Designing a small helical binder for an Oleaceae kinase domain protein

A tryptophan juts from the first helix of the target, a protein kinase domain-containing protein from Oleaceae. It marks one end of a site where leucines and isoleucines lie among lysines and arginines. The binder is a 76-residue miniprotein that meets this surface with three helices. All structures and binding effects here are predictions, and they may be mistaken.

Target sequence: MEWVKRKIRFLKRRNEKLSPWYIENGGKLLEGLIASSNGKYNIPYRVFTVEELNKAANYDFTGVSSDDSRLVMVDGTGYYISGIFQQRSILVKKFYGYATEDKGASYAVNDMVITVLMNRHKNALKVLACCLDLEIPAIIYEIGISYGLLHDLLFRRKEGNFKNNIGRSLSWSNRLKIATDVANVVVYLHTAFPTPIIHRDLSKQNIVIDHHGVAKLVDFSLCIALPPGESKVELELDVVAIRKGYVDPEYMTSGIITEKCDVYAFGIILLELLTGLMGQRLYLVDDQPILLPEYVKNHVDKNELSKIFDPTILGERSKIEQEQQLQAFSKLALRCTRDIGADRPEIIDVAKELVRIQRSVNPF

Starting binder: MSMSSSKRKEYIEHIAEELKSVLKKPERSHSHHGHHGHHDDDEDAKEEIESQLTIIVAFLQSLDVDAEDFLEEVVS

Modelled complex:
């Protein structure tokens, strides 16, 4: 009791140095937490001051100019800076400001709120802290000892002099585990809450692989809950929130978000795991630029699928049974990336199929 | 939209429930009554309580509520 009273007094004094942004962002966060949790939540993260944030990241988040050499990753909603806090490796997400409204602050608050809901899931990256004393809040993730982002592990520069990436080649077994881990966290988003939560930004850049090979989803800033009793929601297209190569083509033409938007983006991740090819690139077939799903489908239609498997997994393959897994995995990925959402499987059926694929190597 | 008095009351009630929950946790009194316990478990429990207090105080200040006065009301 007495130490709690002293702690509250200390915190009150510390917070007296905070800007008006703290009040605005704190209010938005509180409102979001109440709306999403029905008042039953344990907040698992700390509130940093700007000084604590800047020190932890060795970076000035209030600065007029930025040093692009410090950026770990950039996407349509913001950027990441790595740092260290109390001997823990951290990743700081800072959202961009937008000319209209508080979109950046809304994205940051949404990430903080959804992360509370996801805190107990082993395949969701944990938030260590937030900083509310900025015009747009920053979010601090604890990454610990990790191999890095899935993007870096799949697409780290070939040998030669560009060995900046951490970790090892991902084996086929590792890739199946990563696929299963990601499918499980998306199943949780789609099924564990009163209405489905659509992630809307699944990609290789939002997946961290820890030192045990466990895949963890990061950045819930674009998540949206479906209205009660509805299987869809209309959402105006926002170019800055669209991730090239992963966006559901049906959403691009209709402006309608469904659970199948996540199934499409997940299917792109499956194709990237299978082929080692980037989903956001265009591939030439008869001088026509096409996306990865159609490129893979062309090889399937010509019975040439084995020609586009990632050479890394082929070099490790020693059994014909792995070929059956690769064929089934390819079919699953192509079903997930069909143009029409209704023709795609539900994510729970995708997760079940991944388990079946893992077990089917040699059922006898 | 500006905060209505009913929303303010709702927020204050949620914060009071969170603070009561924090105060009722047996380990947060952190008595040195001779229990060795697992060192990591004791540190984790104290860190969790401190994290929750940090957020609770930030929320109270966002509502222009004095956190020390609020604690006394909840305890009484």
């Amino acid at each position: 009791m007495e130490w709690v009273k002293r702690k509250i007094r200390f915190l009150k004094r510390r917070n007296e140095k905070l800007s008006p942004w703290y009040i605005e962002n704190g209010g938005k966060l509180l409102e979001g937490l109440i709306a999403s949790s029905n008042g039953k939540y344990n907040i698992p993260y700390r509130v940093f001051t700007v000084e604590e944030l800047n020190k932890a990241a060795n970076y000035d988040f209030t600065g007029v100019s930025s040093d692009d050499s410090r950026l770990v990753m950039v996407d349509g909603t913001g950027y990441y800076i790595s740092g260290i806090f109390q001997q823990r490796s951290i990743l700081v997400k800072k959202f961009y400001g937008y000319a209209t409204e508080d979109k950046g602050a809304s994205y940051a608050v949404n990430d903080m709120v959804i992360t509370v809901l996801m805190n107990r899931h082993k395949n969701a990256l944990k938030v260590l802290a937030c900083c509310l004393d900025l015009e747009i809040p920053a979010i601090i993730y604890e990454i610990g000892i990790s191999y890095g982002l899935l993007h870096d592990l799949l697409f780290r520069r070939k040998e030669g002099n560009f060995k900046n990436n951490i970790g090892r080649s991902l084996s086929w077994s590792n890739r199946l585990k990563i696929a299963t881990d990601v499918a499980n966290v998306v199943v949780y988003l789609h099924t564990a809450f009163p209405t489905p939560i659509i992630h809307r930004d699944l990609s290789k850049q939002n997946i961290v692989i820890d030192h045990h090979g466990v895949a963890k989803l990061v950045d819930f800033s674009l998540c949206i809950a479906l209205p009660p009793g509805e299987s869809k929601v209309e959402l105006e297209l926002d170019v800055v929130a669209i991730r090239k190569g992963y966006v559901d083509p049906e959403y691009m033409t209709s402006g309608i978000i469904t659970e199948k938007c996540d199934v499409y983006a997940f299917g792109i991740i499956l194709l990237e795991l299978l082929t080692g090819l980037m989903g956001q690139r265009l591939y030439l077939v008869d001088d026509q630029p096409i996306l990865l799903p159609e490129y893979v489908k062309n090889h399937v239609d010509k019975n040439e699928l084995s020609k586009i498997f990632d050479p890394t997994i082929l070099g490790e393959r020693s059994k014909i049974e792995q070929e059956q897994q690769l064929q089934a995995f390819s079919k699953l990925a192509l079903r997930c990336t069909r143009d029409i959402g209704a023709d795609r499987p539900e994510i729970i059926d995708v997760a079940k199929e991944l388990v079946r694929i893992q077990r089917s190597v040699n059922p006898f | 939209m500006s905060m209505s008095s009913s929303k303010r009351k709702e927020y204050i009630e949620h914060i009071a429930e969170e603070l009561k929950s924090v105060l009722k946790k047996p380990e947060r009194s952190h008595s040195h009554h001779g229990h060795h316990g697992h060192h990591d478990d004791d540190e984790d429990a104290k860190e969790e309580i401190e994290s929750q207090l940090t957020i609770i105080v930030a929320f109270l200040q966002s509502l222009d509520v004095d956190a020390e006065d609020f604690l006394e009301e909840v305890v009484s």

Each candidate changes the running best, initially the starting binder, and is compared with it. Changes are always in the binder.

What happens with P to Y at position 26, in the first helix? Result: the change is expected to enhance affinity. The proline has no lasting contact with the target, whereas the tyrosine rests against target W3 and V4. Its broad ring probably helps by covering these nonpolar side chains. This candidate becomes the running best.

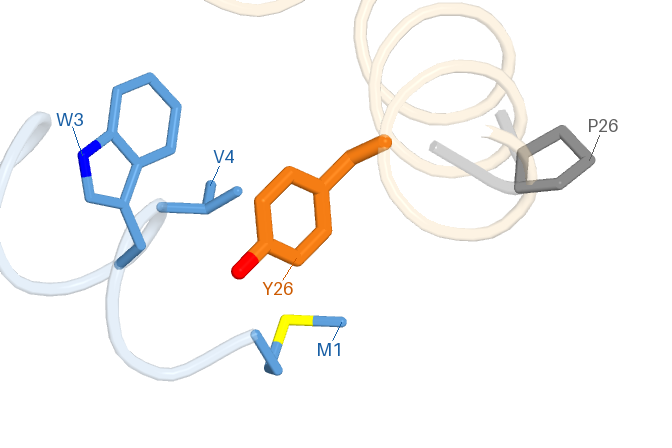
P to Y at position 26 near target M1, W3 and V4, with the old side chain in gray, the new one in orange and target residues in blue. Each close-up shows one of several predicted models, with close polar atoms joined by dashes; only those that persist from model to model count as bonds in the text.

How does S to A at position 62, in the second helix, fare? Result: predicted affinity is about the same. Serine lies against target I23, while alanine only grazes I23, G26 and G27. The hydroxyl seems to add little here, and the running best stands.

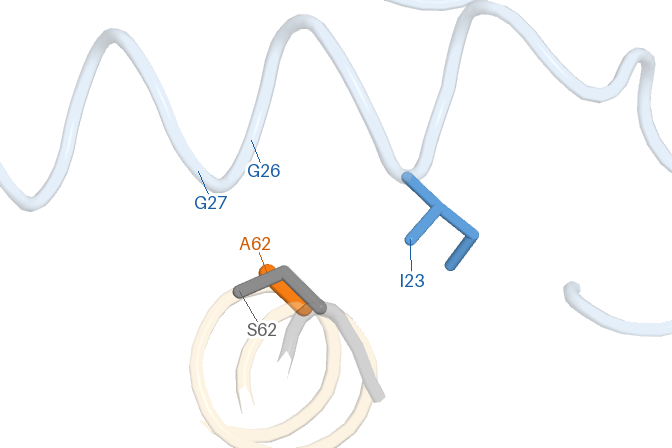
S to A at position 62, beside target I23, G26 and G27.

What about I to S at position 49 with Q to S at position 52, both in the second helix? Result: the pair is less likely to bind, by the model. Position 49 loses its hold on target W3, and position 52 trades a hydrogen bond to target N42 for a glancing touch on I43. Serine is probably too short for these jobs, though either loss could be responsible. Neither change is kept.

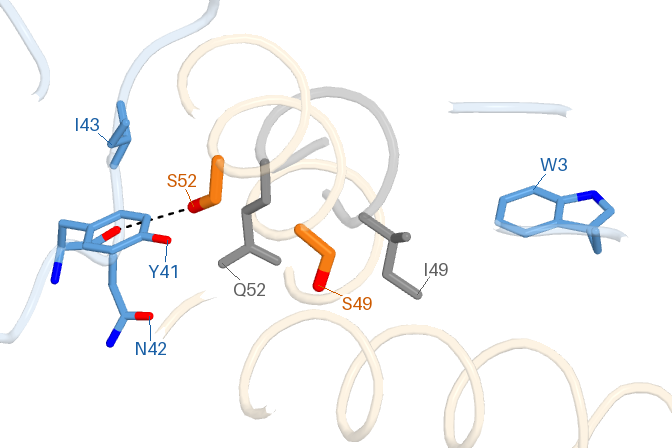
I to S at position 49 and Q to S at position 52, with target W3, N42 and I43.

Further along that helix, what does Q to R at position 61 do? Result: it is expected to reduce affinity sharply. Glutamine hydrogen-bonds to target N15 and the backbone of target K12. Arginine still leans on target N15 and I23 but makes neither bond, and binder Y11 and F59 lose nonpolar contacts too. A neutral amide appears to suit this spot better than a long, positive side chain. Glutamine stays.

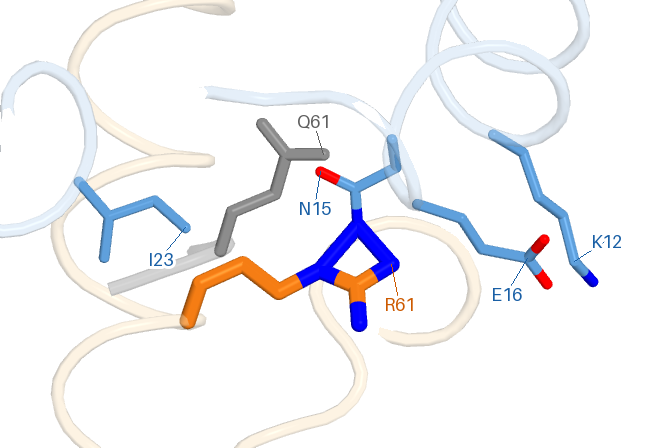
Q to R at position 61, near target K12, N15 and I23.

What follows from K to R at position 25 with E to G at position 68? Result: the model makes this candidate less likely to bind. Position 25, in the first helix, gives up only a faint touch on target N42. Position 68, in the third, loses salt bridges to target R9 and K12, and the binder shifts on the target. The missing charge is a plausible cause, as is glycine's tendency to loosen helices, but neither change is tested alone. Both are dropped.

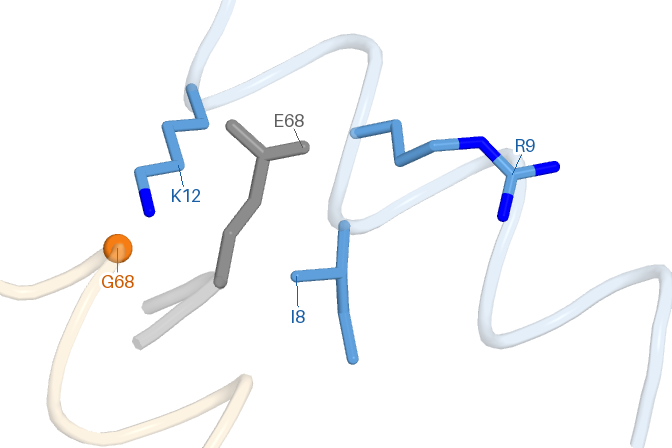
E to G at position 68, with target I8, R9 and K12.

How does the first helix take L to N at position 23? Result: the change is expected to reduce affinity. Leucine touches target M1 and V4, while asparagine reaches only M1. A polar amide is probably a poor cover for this greasy patch, so leucine remains.

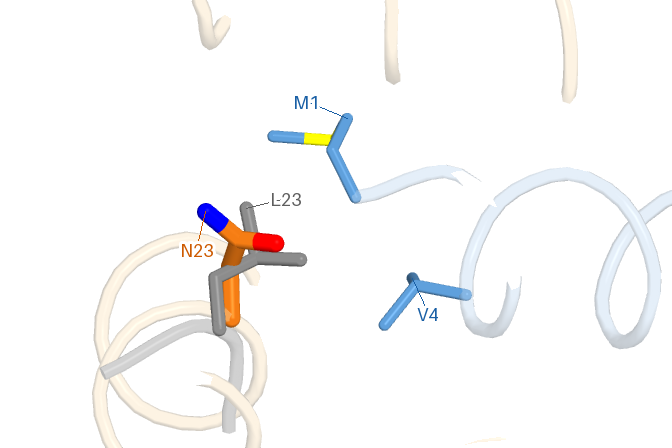
L to N at position 23, beside target M1 and V4.

What if Y to T at position 26 is paired with F to N at position 59? Result: this candidate is far less likely to bind, by the model. It cannot be placed reliably on the target, so its contacts are unknown. The tyrosine had covered target W3 and V4, and the phenylalanine, in the second helix, had covered target G26, L29, L30 and L33. Removing both rings may strip away too much nonpolar surface. The running best is unchanged.

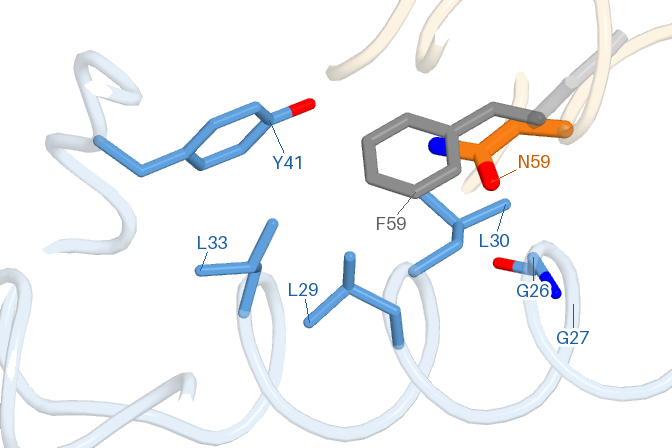
F to N at position 59, with target G26, L29, L30 and L33.

And F to W at position 59? Result: this is expected to enhance affinity. Tryptophan keeps the contacts with target G26, L30 and L33, meets I43 in place of L29, and hydrogen-bonds to the backbone of G26. Glycine leaves room for a large ring, and tryptophan's ring NH is a donor that phenylalanine lacks, which may explain the gain. The change joins Y26 in the running best.

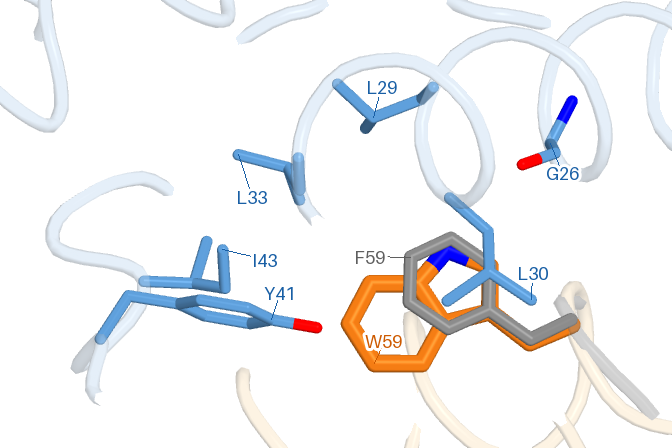
F to W at position 59, among target G26, L30, L33 and I43.

What comes of A to W at position 58 with A to I at position 67? Result: a large reduction in affinity is expected. The tryptophan extends from target Y22 to G26, L29 and L132, and the isoleucine, in the third helix, meets target K12. Meanwhile binder T54 and I55 lose target V47, and binder Y11 loses target L30. The added bulk may prop the surfaces apart, though the blame cannot be assigned to one change. Both are discarded.

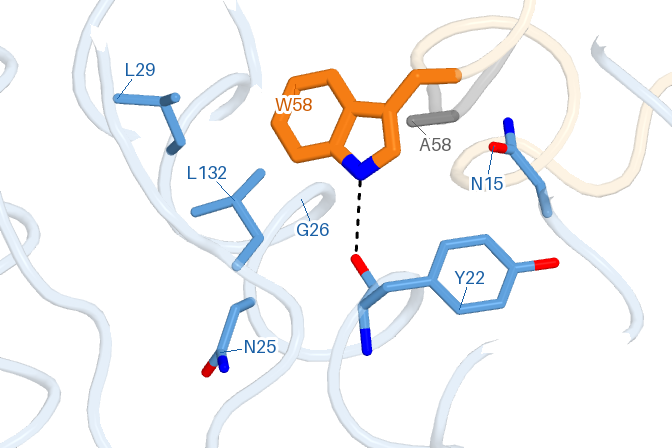
A to W at position 58, near target Y22, G26, L29 and L132.

How about H to F at position 14 with A to N at position 58? Result: by the model, the pair is more likely to bind. In the first helix, phenylalanine gives up histidine's contacts with target G39 and Y41, including a hydrogen bond, and settles on L30 and I34. Asparagine stays against target Y22 and adds a hydrogen bond to its backbone. Either the nonpolar fit or the new bond could outweigh the losses, which include binder Q61's bond to target K12. Both changes enter the running best.

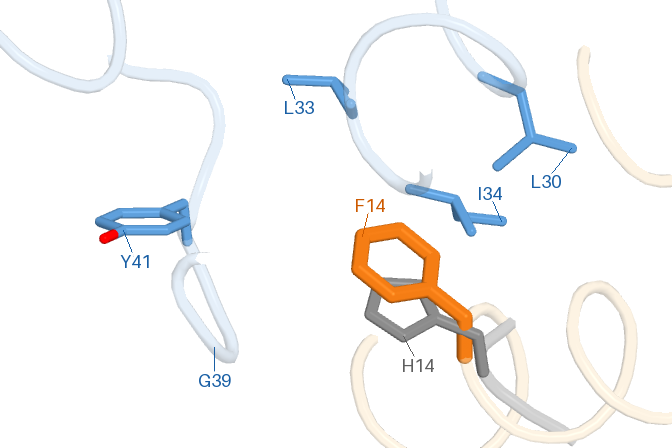
H to F at position 14, with target L30, I34, G39 and Y41.

What is the effect of W to L at position 59 with D to W at position 66, in a loop? Result: binding becomes much less likely, by the model. No dependable binding position emerges. Leucine cannot supply the ring's hydrogen bond to target G26, and tryptophan cannot replace aspartate's salt bridge to target K12. Either could matter, and neither change is kept.

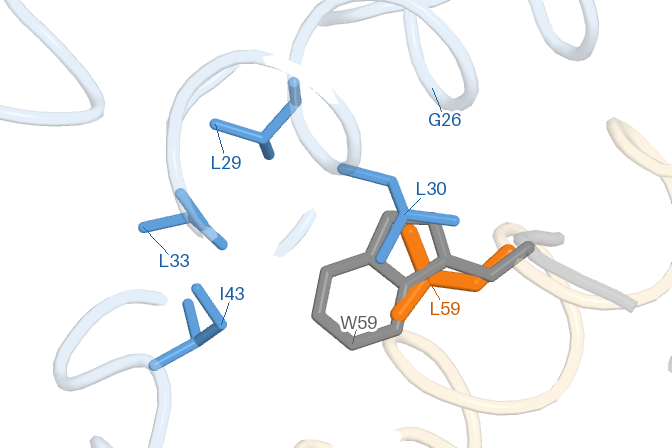
W to L at position 59, laid onto the earlier design's pose beside target G26, L30, L33 and I43.

In the third helix, what does L to F at position 71 do? Result: it is expected to leave affinity about where it was. Phenylalanine keeps leucine's contacts with target V4, K5 and I8 and adds M1, but binder V75 loses M1. This looks like an even trade, and leucine stays.

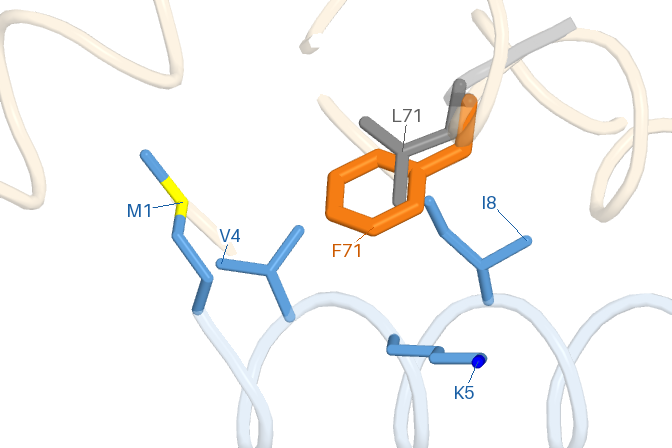
L to F at position 71, against target M1, V4, K5 and I8.

What about I to L at position 55, in the second helix? Result: the candidate is about as likely to bind, by the model. Leucine holds target V47 and picks up I43, which binder W59 lets go. These similar side chains seem interchangeable here, and the running best stands.

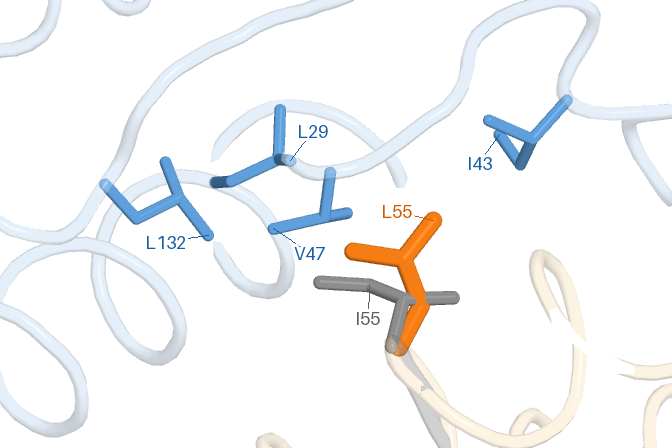
I to L at position 55, near target I43 and V47.

How does L to F at position 71 fare alongside E to D at position 72? Result: little difference in affinity is expected. The ring again reaches target M1. Aspartate forms a salt bridge to target K5, where glutamate had no stable contact, while binder Q52 loses its hydrogen bond to target N42. Gains and losses may cancel, and neither change is adopted.

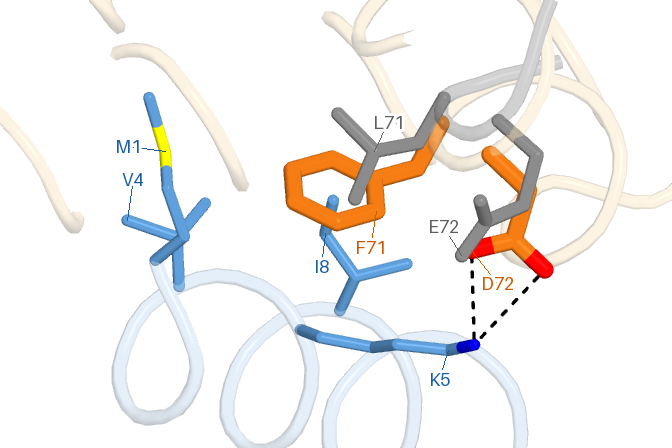
L to F at position 71 and E to D at position 72, with target M1, V4, K5 and I8.

The overall best carries F14, Y26, N58 and W59. Its interface is confidently modelled, and it is predicted to be far more likely to bind than the starting binder.

Final binder: MSMSSSKRKEYIEFIAEELKSVLKKYERSHSHHGHHGHHDDDEDAKEEIESQLTIIVNWLQSLDVDAEDFLEEVVS

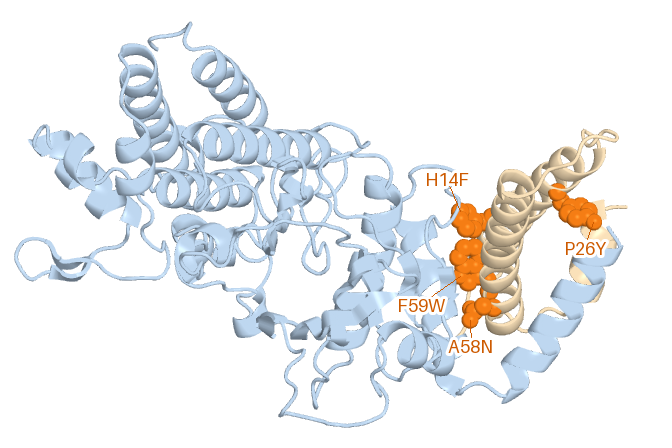
The whole final complex, with the target in pale blue, the binder in pale orange and side chains that differ from the start as orange spheres.

For this target, the predictions favor aromatic rings on two nonpolar patches: binder Y26 over target W3 and V4, supported by binder L23, and binder W59 beside target G26, L30 and L33. Binder L53, V57 and L71 cover target I8. Position 71 accepts leucine or phenylalanine, and position 55 isoleucine or leucine. Binder F14 and N58 are favored as a pair.

Among polar contacts, the predictions favor glutamine at binder position 61, facing target N15. With less certainty, they favor keeping Q52 toward target N42 and the acidic D66 and E68 toward the target's K12 and R9. They argue against arginine at binder position 61 and asparagine at 23. Judging from paired changes only, they also discourage serines at 49 and 52, added bulk at 58 and 67, and losing the ring at 59.